# Side-chain replacements in a minibinder against a peroxiredoxin

The starting design was a 63-residue minibinder that sat with four strands and their adjoining loops against a peroxiredoxin from Propionibacteriaceae. All structures and binding outcomes described here came from computation, not measurement.

The target sequence, possibly one domain of the protein: MSVPGIGDRVGVVEATNQFGQGVRLGEGGWSLLFFYPFAFTGICTGELGRLRADRQAYADAGCRIAAISCDTMFSLRVFDDREGFGFDLVADHWPHGAIAERFGVFDAERGCAIRGSFLLDPDGVLRWSVVNPIGEGRDLDAHLAVVRELTSAGGDAPAAG

The starting binder: PRLRVIIPRADGKNIAFDLYRDEEGKLYVVAFIEDDRGNIEEVSSDTVKKHLPKALEEFKKKY

Here is the predicted structure of the unmutated complex.
């Protein structure tokens, strides 16, 4: 299965958050899909903590955050209760890793996502991505900078989500 | 690290324990019932009490 490239229309990603609620990503606004291996673990908690700290800046840019792992919604609810993230934690548990596989970031040997980030515009077009191995944390300053650039500085500012 | 411990039930569903250790060494345990289609449901506290020692033992063996 080929992974999406920049400029590909990924379309709508339907998902379930930590509360069991349906969410639709890639329509109506910008969406940052932020894949990570496991709830509670050190690098994952650190990266998501940076997203939490920048949450208002993403909202101001019209960009929703969806942090995606193969954990069940029950685990993600406990993780969110501990951390207070304030954004969706998507349970890519069943079919296991199906969303991660759609984006080419599922590690079948470990049964989890690797560290992939994908920015979808309001029409579900992939505008930016980063893929790091499990052991390598992502640059979250760069994430916010890119989101601000693409949501505002494209000359023809995209619709706010 | 994370480990899932599965305890099969006679009705074809599984009792599952997801055990996680955070960067400070604190253990998180999340238990549920899962069928073969990935549908999950709450598990009773009595069931958790019965099976938790085995799940903890498995986690300690690995980590």
């Amino acid at each position: 299965m080929s992974v999406p490239g920049i400029g590909d229309r990924v379309g709508v990603v339907e998902a379930t958050n930590q509360f069991g609620q349906g969410v639709r990503l890639g329509e109506g606004g910008w969406s940052l899909l932020f894949f990570y291996p496991f709830a509670f673990t050190g690098i994952c908690t650190g990266e998501l903590g940076r997203l939490r700290a920048d949450r208002q800046a993403y909202a101001d840019a019209g960009c929703r955050i969806a942090a995606i792992s193969c954990d069940t919604m029950f685990s993600l609810r406990v993780f969110d209760d501990r951390e207070g993230f304030g954004f969706d934690l998507v349970a890519d548990h069943w079919p296991h890793g199906a969303i991660a596989e759609r984006f080419g970031v599922f590690d079948a040997e470990r049964g989890c996502a690797i560290r992939g980030s994908f920015l979808l515009d309001p029409d579900g077009v992939l505008r930016w991505s980063v893929v790091n191995p499990i052991g390598e944390g992502r640059d979250l300053d760069a994430h916010l900078a890119v989101v601000r650039e693409l949501t505002s500085a494209g000359g023809d500012a995209p619709a706010a989500g | 690290p994370r480990l899932r411990v599965i305890i099969p039930r006679a009705d074809g569903k599984n009792i599952a324990f997801d055990l996680y250790r955070d960067e400070e060494g604190k253990l998180y345990v999340v238990a549920f019932i899962e069928d073969d289609r990935g549908n999950i449901e709450e598990v009773s506290s009595d069931t958790v009490k019965k099976h938790l020692p085995k799940a903890l033992e498995e986690f300690k063996k690995k980590y």

On the binder's strand 2, Y20 lay against target A39, F40, D71 and S75, hydrogen bonding to the last two. Binder V30, F32 and I40 gathered around target F74, while binder D22 and Y28 engaged target R82. Elsewhere, binder R2 met target F38, binder E23 met target G42, and binder E34 and R37 hydrogen bonded to target H93 and W94, respectively.

Each variant was made from, and compared with, the best design so far, called the reference.

## 1. E42D

E42D was predicted to weaken binding, so the starting design remained the reference. This loop glutamate had only grazed target F74. Aspartate kept the charge with a shorter reach, but the variant could not be placed reliably, and so faint a contact did not explain the result.

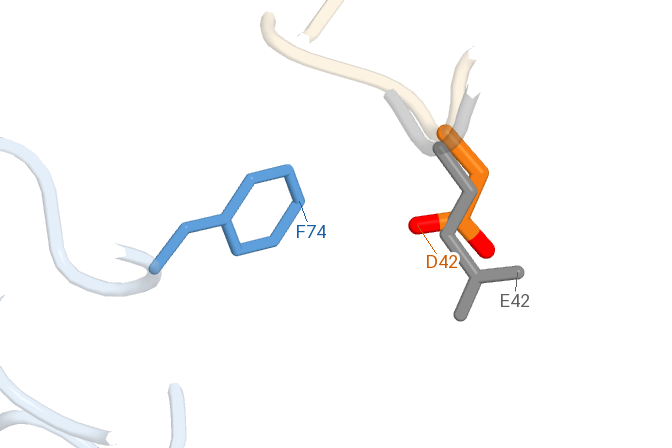
E42D near target F74, with the old side chain gray, the new one orange and target residues blue. Throughout, dashed lines are the polar contacts of just the one model drawn; the description keeps to bonds found in a majority of the models.

## 2. Y20H/D36H

The Y20H/D36H variant was expected to be a weaker binder. Its position on the target was uncertain. Histidine was probably too short to reproduce the tyrosine's hydrogen bonds to target D71 and S75. Binder loop residue D36 had merely brushed target W94, but its replacement may also have contributed.

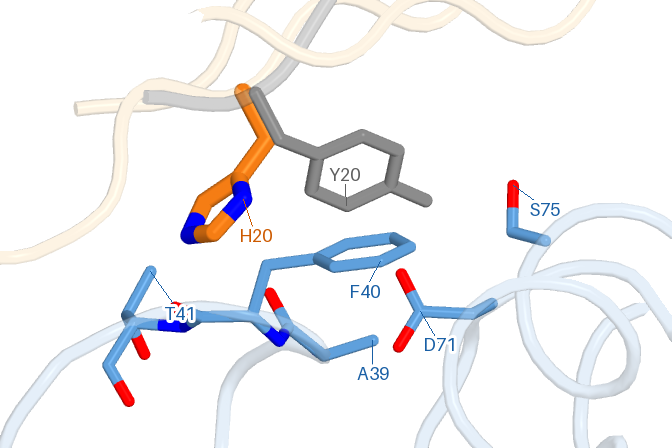
Y20H laid onto the reference pose, with target A39, F40, T41, D71 and S75.

## 3. Y20L

Weaker binding was predicted for Y20L, and no dependable pose emerged. Leucine remained hydrophobic but had neither a flat ring to lay against target A39 and F40 nor a hydroxyl for target D71 and S75. Hydrophobicity alone seemed insufficient here.

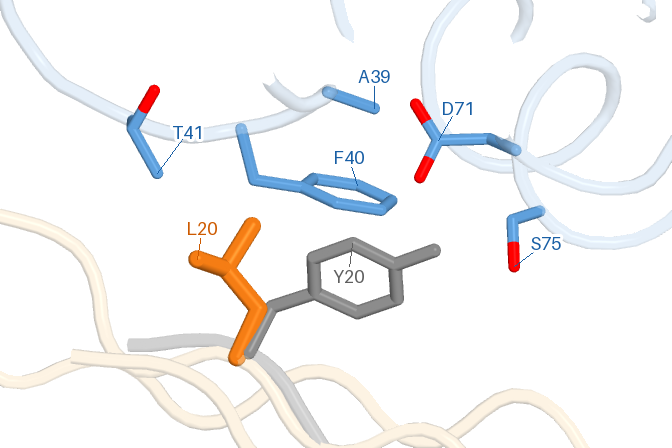
Y20L overlaid on the reference pose, with target A39, F40, T41, D71 and S75.

## 4. R2Y

R2Y was predicted to strengthen binding and was carried forward in the new reference. On strand 1, both the arginine and the tyrosine rested against target F38. With the partner unchanged, the likely advantage was that a rigid aromatic ring suited a phenylalanine better than a flexible, charged chain did.

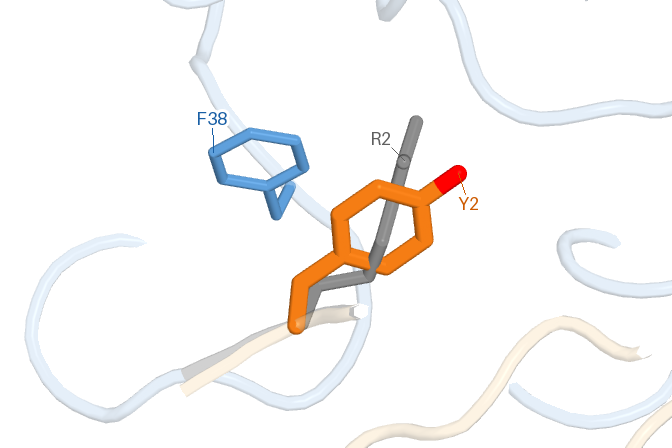
R2Y beside target F38.

## 5. R37V

With R37V, the design was expected to be a weaker binder. The loop arginine had made a backbone hydrogen bond with target W94, whereas the valine variant had no reliable placement. Valine branches close to the main chain and may have disfavored the loop shape behind that bond.

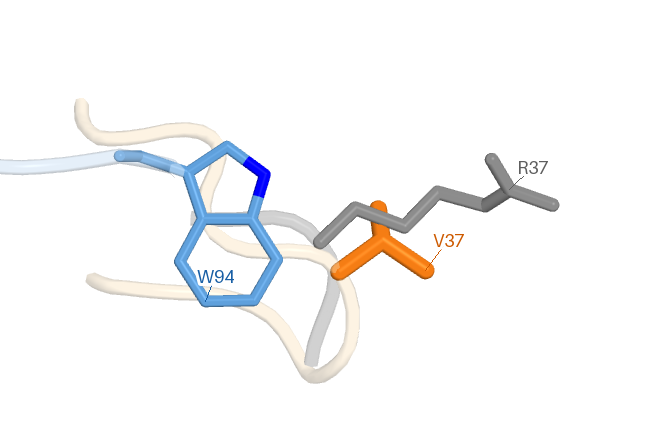
R37V beside target W94.

## 6. R37L/I40V

R37L/I40V was predicted to weaken binding greatly. In the reference, I40 on strand 4 lay against target T72, M73 and F74, and valine offered one carbon fewer to cover them. Leucine may also have disturbed the loop by target W94. The new contacts were uncertain, and the two effects could not be separated.

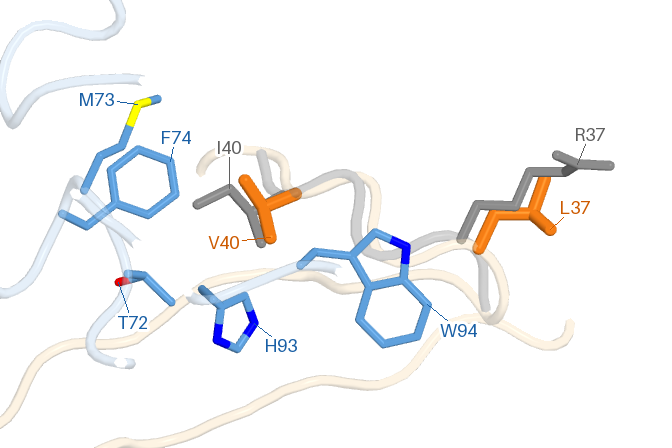
R37L/I40V with target T72, M73, F74, H93 and W94.

## 7. Y2F/E42W

A much weaker binder was expected from Y2F/E42W, which lacked a trustworthy pose. Phenylalanine kept a ring for target F38 but dropped the hydroxyl, while tryptophan added bulk where glutamate had just reached target F74. Crowding was plausible, although either replacement could have been responsible.

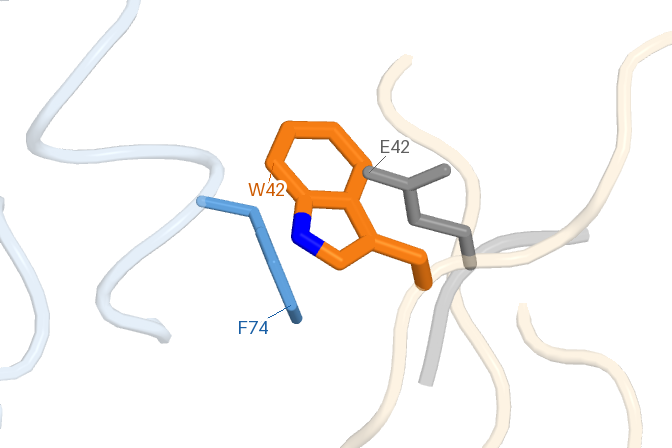
E42W near target F74.

## 8. Y20E

Y20E was predicted to weaken binding sharply, leaving the binder's placement unresolved. Glutamate removed the ring that had met target A39 and F40. In the old pose it would also have brought a negative charge near target D71, probably exchanging a hydrogen bond for repulsion.

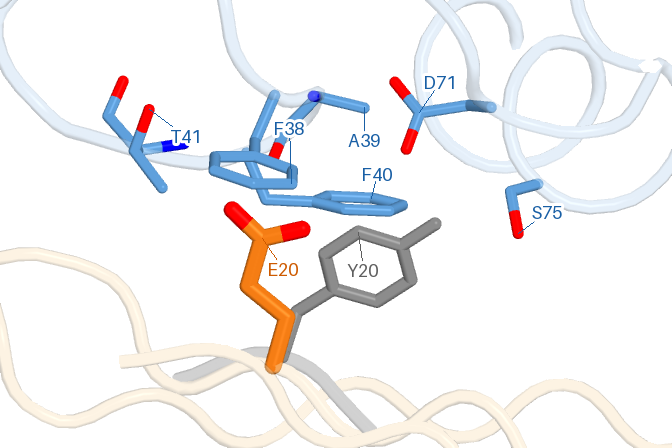
Y20E laid onto the reference pose, with target F38, A39, F40, T41, D71 and S75.

## 9. Y20I/R37D

The Y20I/R37D variant was expected to be a far weaker binder. Isoleucine could not supply the tyrosine's hydrogen bonds to target D71 and S75, and aspartate reversed the charge at the loop position by target W94. Both may have hurt, but the complex was too uncertain to show how.

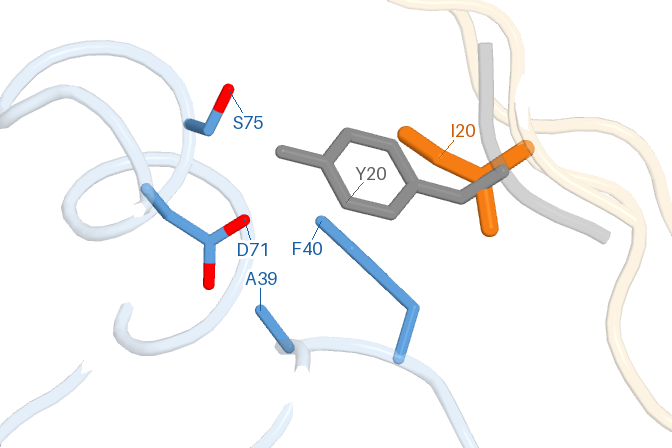
Y20I with target A39, F40, D71 and S75.

## 10. R4Y/R37V

For R4Y/R37V, the prediction was much weaker binding, with no settled pose. R4 on strand 1 had only skimmed target T72 and H93. Because R37V alone, beside target W94, had cost less against the same reference, R4Y probably added to the loss.

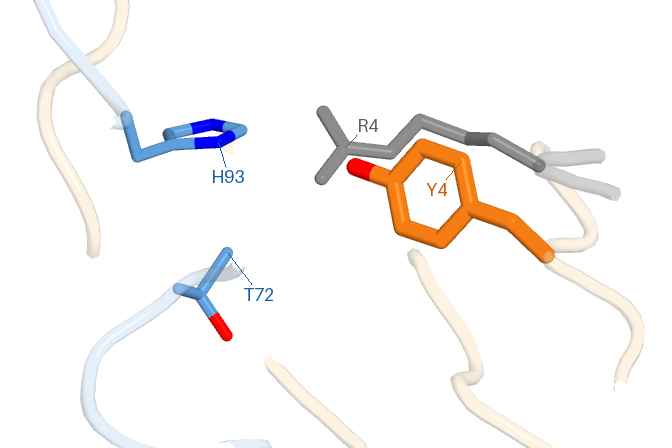
R4Y near target T72 and H93.

## 11. R37Y

R37Y was predicted to weaken binding. Yet the backbone hydrogen bond with target W94 survived, and binder E42 gained closer packing against target F74. The contacts did not explain the loss, but they showed that keeping this bond was not enough to match arginine.

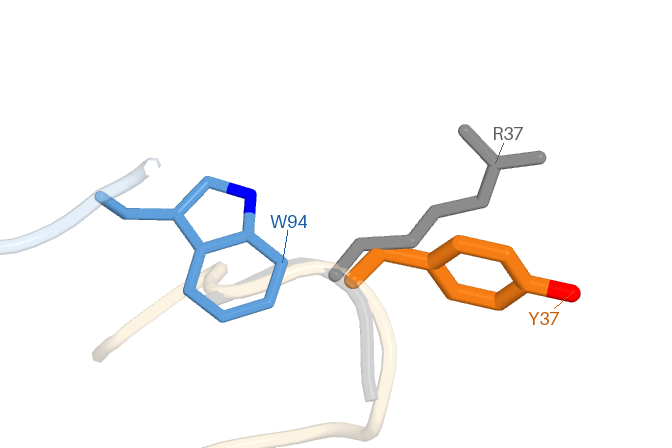
R37Y beside target W94.

## 12. R4L

R4L gave what was expected to be a much weaker binder, and its placement was unclear. The arginine's marginal contacts with target T72 and H93 hardly accounted for so large an effect. Its charge or polar tip, absent from both leucine and tyrosine, may have supported the binder's own sheet.

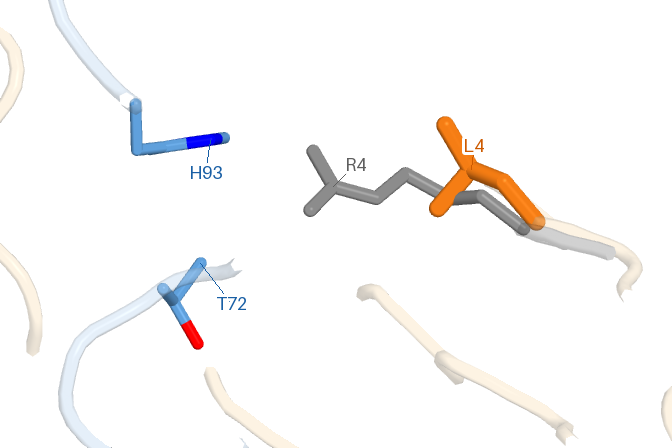
R4L overlaid on the reference pose, with target T72 and H93.

## 13. Y20L

Y20L, now made in the reference carrying R2Y, was predicted to weaken binding greatly. Again no reliable pose was found. The tyrosine at binder position 2 apparently could not compensate for losing the ring and hydroxyl that had engaged target A39, F40, D71 and S75.

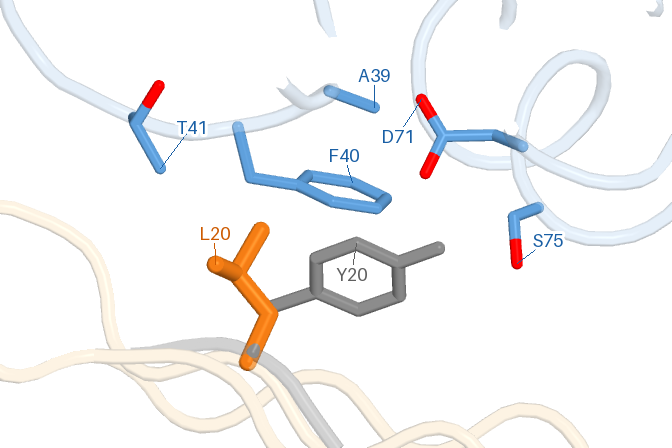
Y20L laid onto the reference pose, with target A39, F40, T41, D71 and S75.

## 14. F32S/G38W

Far weaker binding was predicted for F32S/G38W, whose contacts could not be established. On strand 3, serine removed a ring that had covered target T72 and F74. On strand 4, tryptophan replaced a glycine lightly touching target W94. Lost packing, added crowding or both could have been the cause.

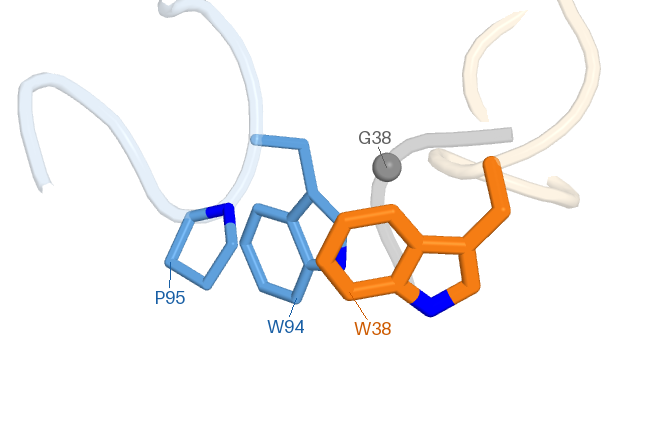
G38W overlaid on the reference pose, with target W94 and P95.

## 15. I15L

The I15L variant was expected to be a stronger binder and became the reference, retaining R2Y. Neither residue at this strand 2 position kept a consistent contact with the target, so the interface offered no explanation. Leucine's different branching may have suited the binder's own fold.

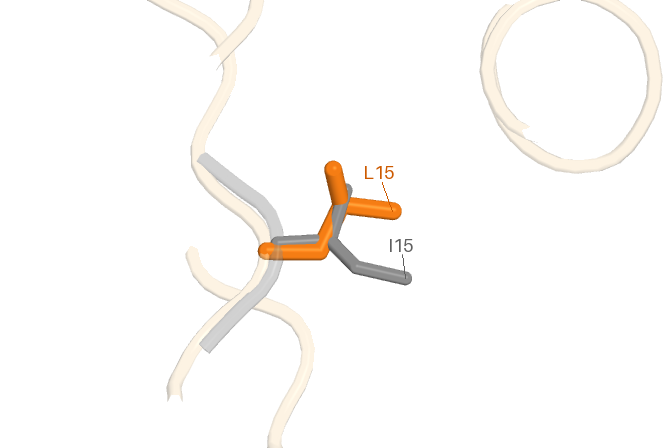
I15L, with no target residue close enough to be drawn.

## 16. E23D/Y28W

E23D/Y28W was predicted to strengthen binding, and both replacements joined the reference. In the loop, the shorter aspartate still lay against target G42 and added a hydrogen bond to its backbone. On strand 3, tryptophan gave up the tyrosine's hydrogen bond to target R82, kept the packing against target F40 and R82, and also reached target V78.

The larger ring plausibly covered more nonpolar surface, while the new bond may have steadied the loop. Neither replacement was tested alone, so the gain belonged to the pair.

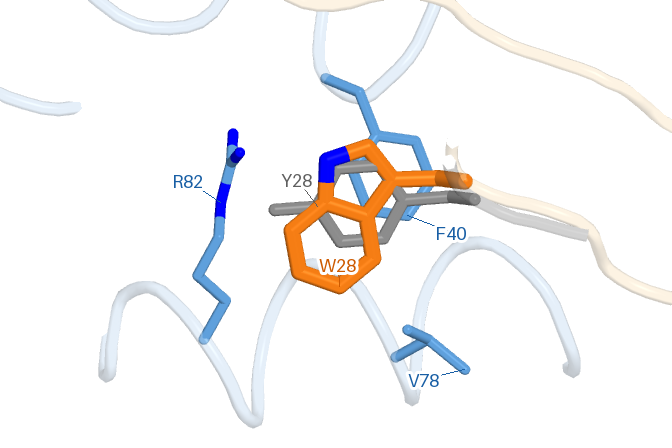
Y28W with target F40, V78 and R82.

## 17. G38M/E41F

With G38M/E41F, a much weaker binder was expected. These strand 4 residues had made only glancing contact with target W94 and F74, respectively, and the variant could not be positioned with confidence. As with G38W, a large side chain may have cost room or backbone freedom, but neither variant isolated the glycine's role.

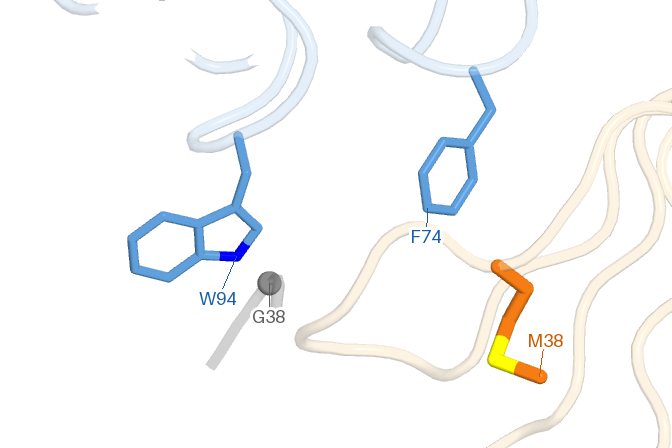
G38M laid onto the reference pose, with target F74 and W94.

## 18. Y20F

Y20F was predicted to weaken binding severely. Phenylalanine still sat against target A39, F40, D71 and S75, but the hydrogen bonds to the last two disappeared. Since only the hydroxyl had been removed, this was the clearest evidence that those bonds mattered, a reading consistent with every other replacement at this position.

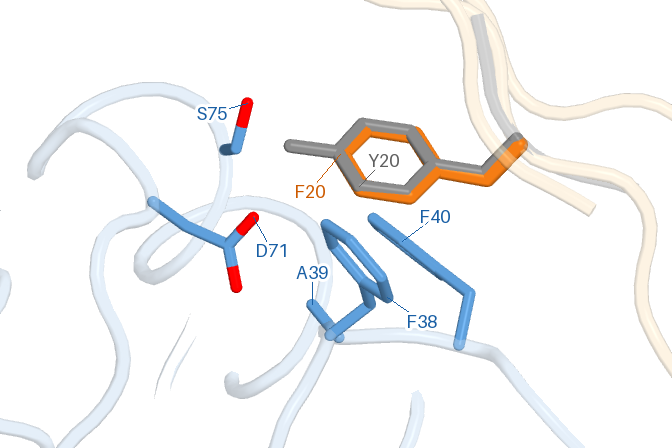
Y20F with target F38, A39, F40, D71 and S75.

## 19. Y2I

The Y2I variant was expected to be a far weaker binder. Unlike tyrosine, isoleucine held no lasting contact with target F38, and binder E34 lost its hydrogen bond to target H93. Binder D22 gained packing against target F40, and binder G38 gained a backbone hydrogen bond with target H93, but these apparently did not compensate. The result suggested that target F38 favored an aromatic partner over a merely hydrophobic one.

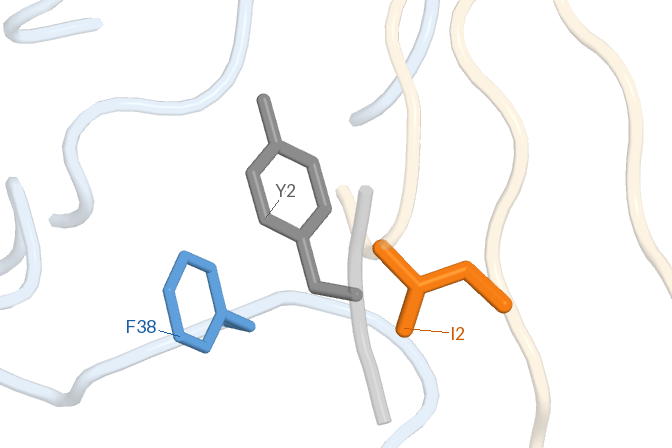
Y2I near target F38.

## The final design

The best design was variant 16, carrying R2Y/I15L/E23D/Y28W. It was expected to be a far stronger binder than the start, and its interface was modelled with confidence.

Its sequence: PYLRVIIPRADGKNLAFDLYRDDEGKLWVVAFIEDDRGNIEEVSSDTVKKHLPKALEEFKKKY

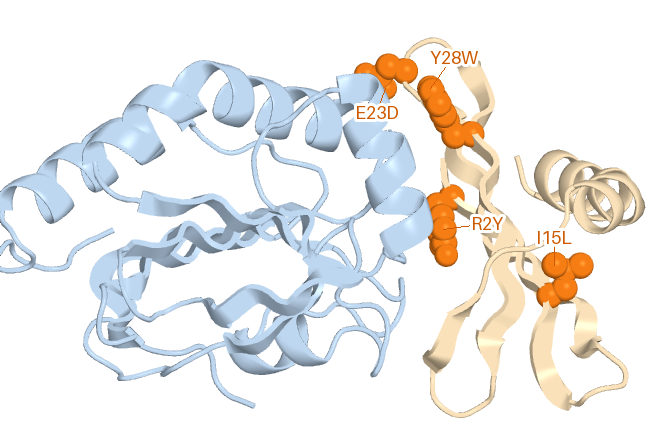
The whole final complex, with the target pale blue, the binder pale orange and side chains that differ from the start as orange spheres.

## What this target wants from a binder

The predictions most clearly favored tyrosine at binder position 20, with a ring for target A39 and F40 and a hydroxyl for target D71 and S75. They also favored tyrosine at position 2 against target F38, and the combination of binder D23 at the backbone of target G42 with binder W28 across target F40, V78 and R82. Leucine was preferred at position 15, for reasons the contacts left open.

Binder V30, F32 and I40 supplied hydrophobic cover around target F74, where binder E42 also packed. Binder D22 formed a salt bridge with target R82, and binder E34 hydrogen bonded to target H93. Of these, only E42 was replaced alone, so the case for the others rested mainly on the modelled structure.

The predictions argued against removing the hydroxyl at binder position 20, putting isoleucine at 2, shortening E42, or replacing R4 or R37, although neither arginine was among the final design's main contacts. Smaller residues at 32 and 40 and bulky ones at 38, 41 and 42 were also disfavored, but only in paired replacements. A faint contact with the target was no assurance that a position was free to change.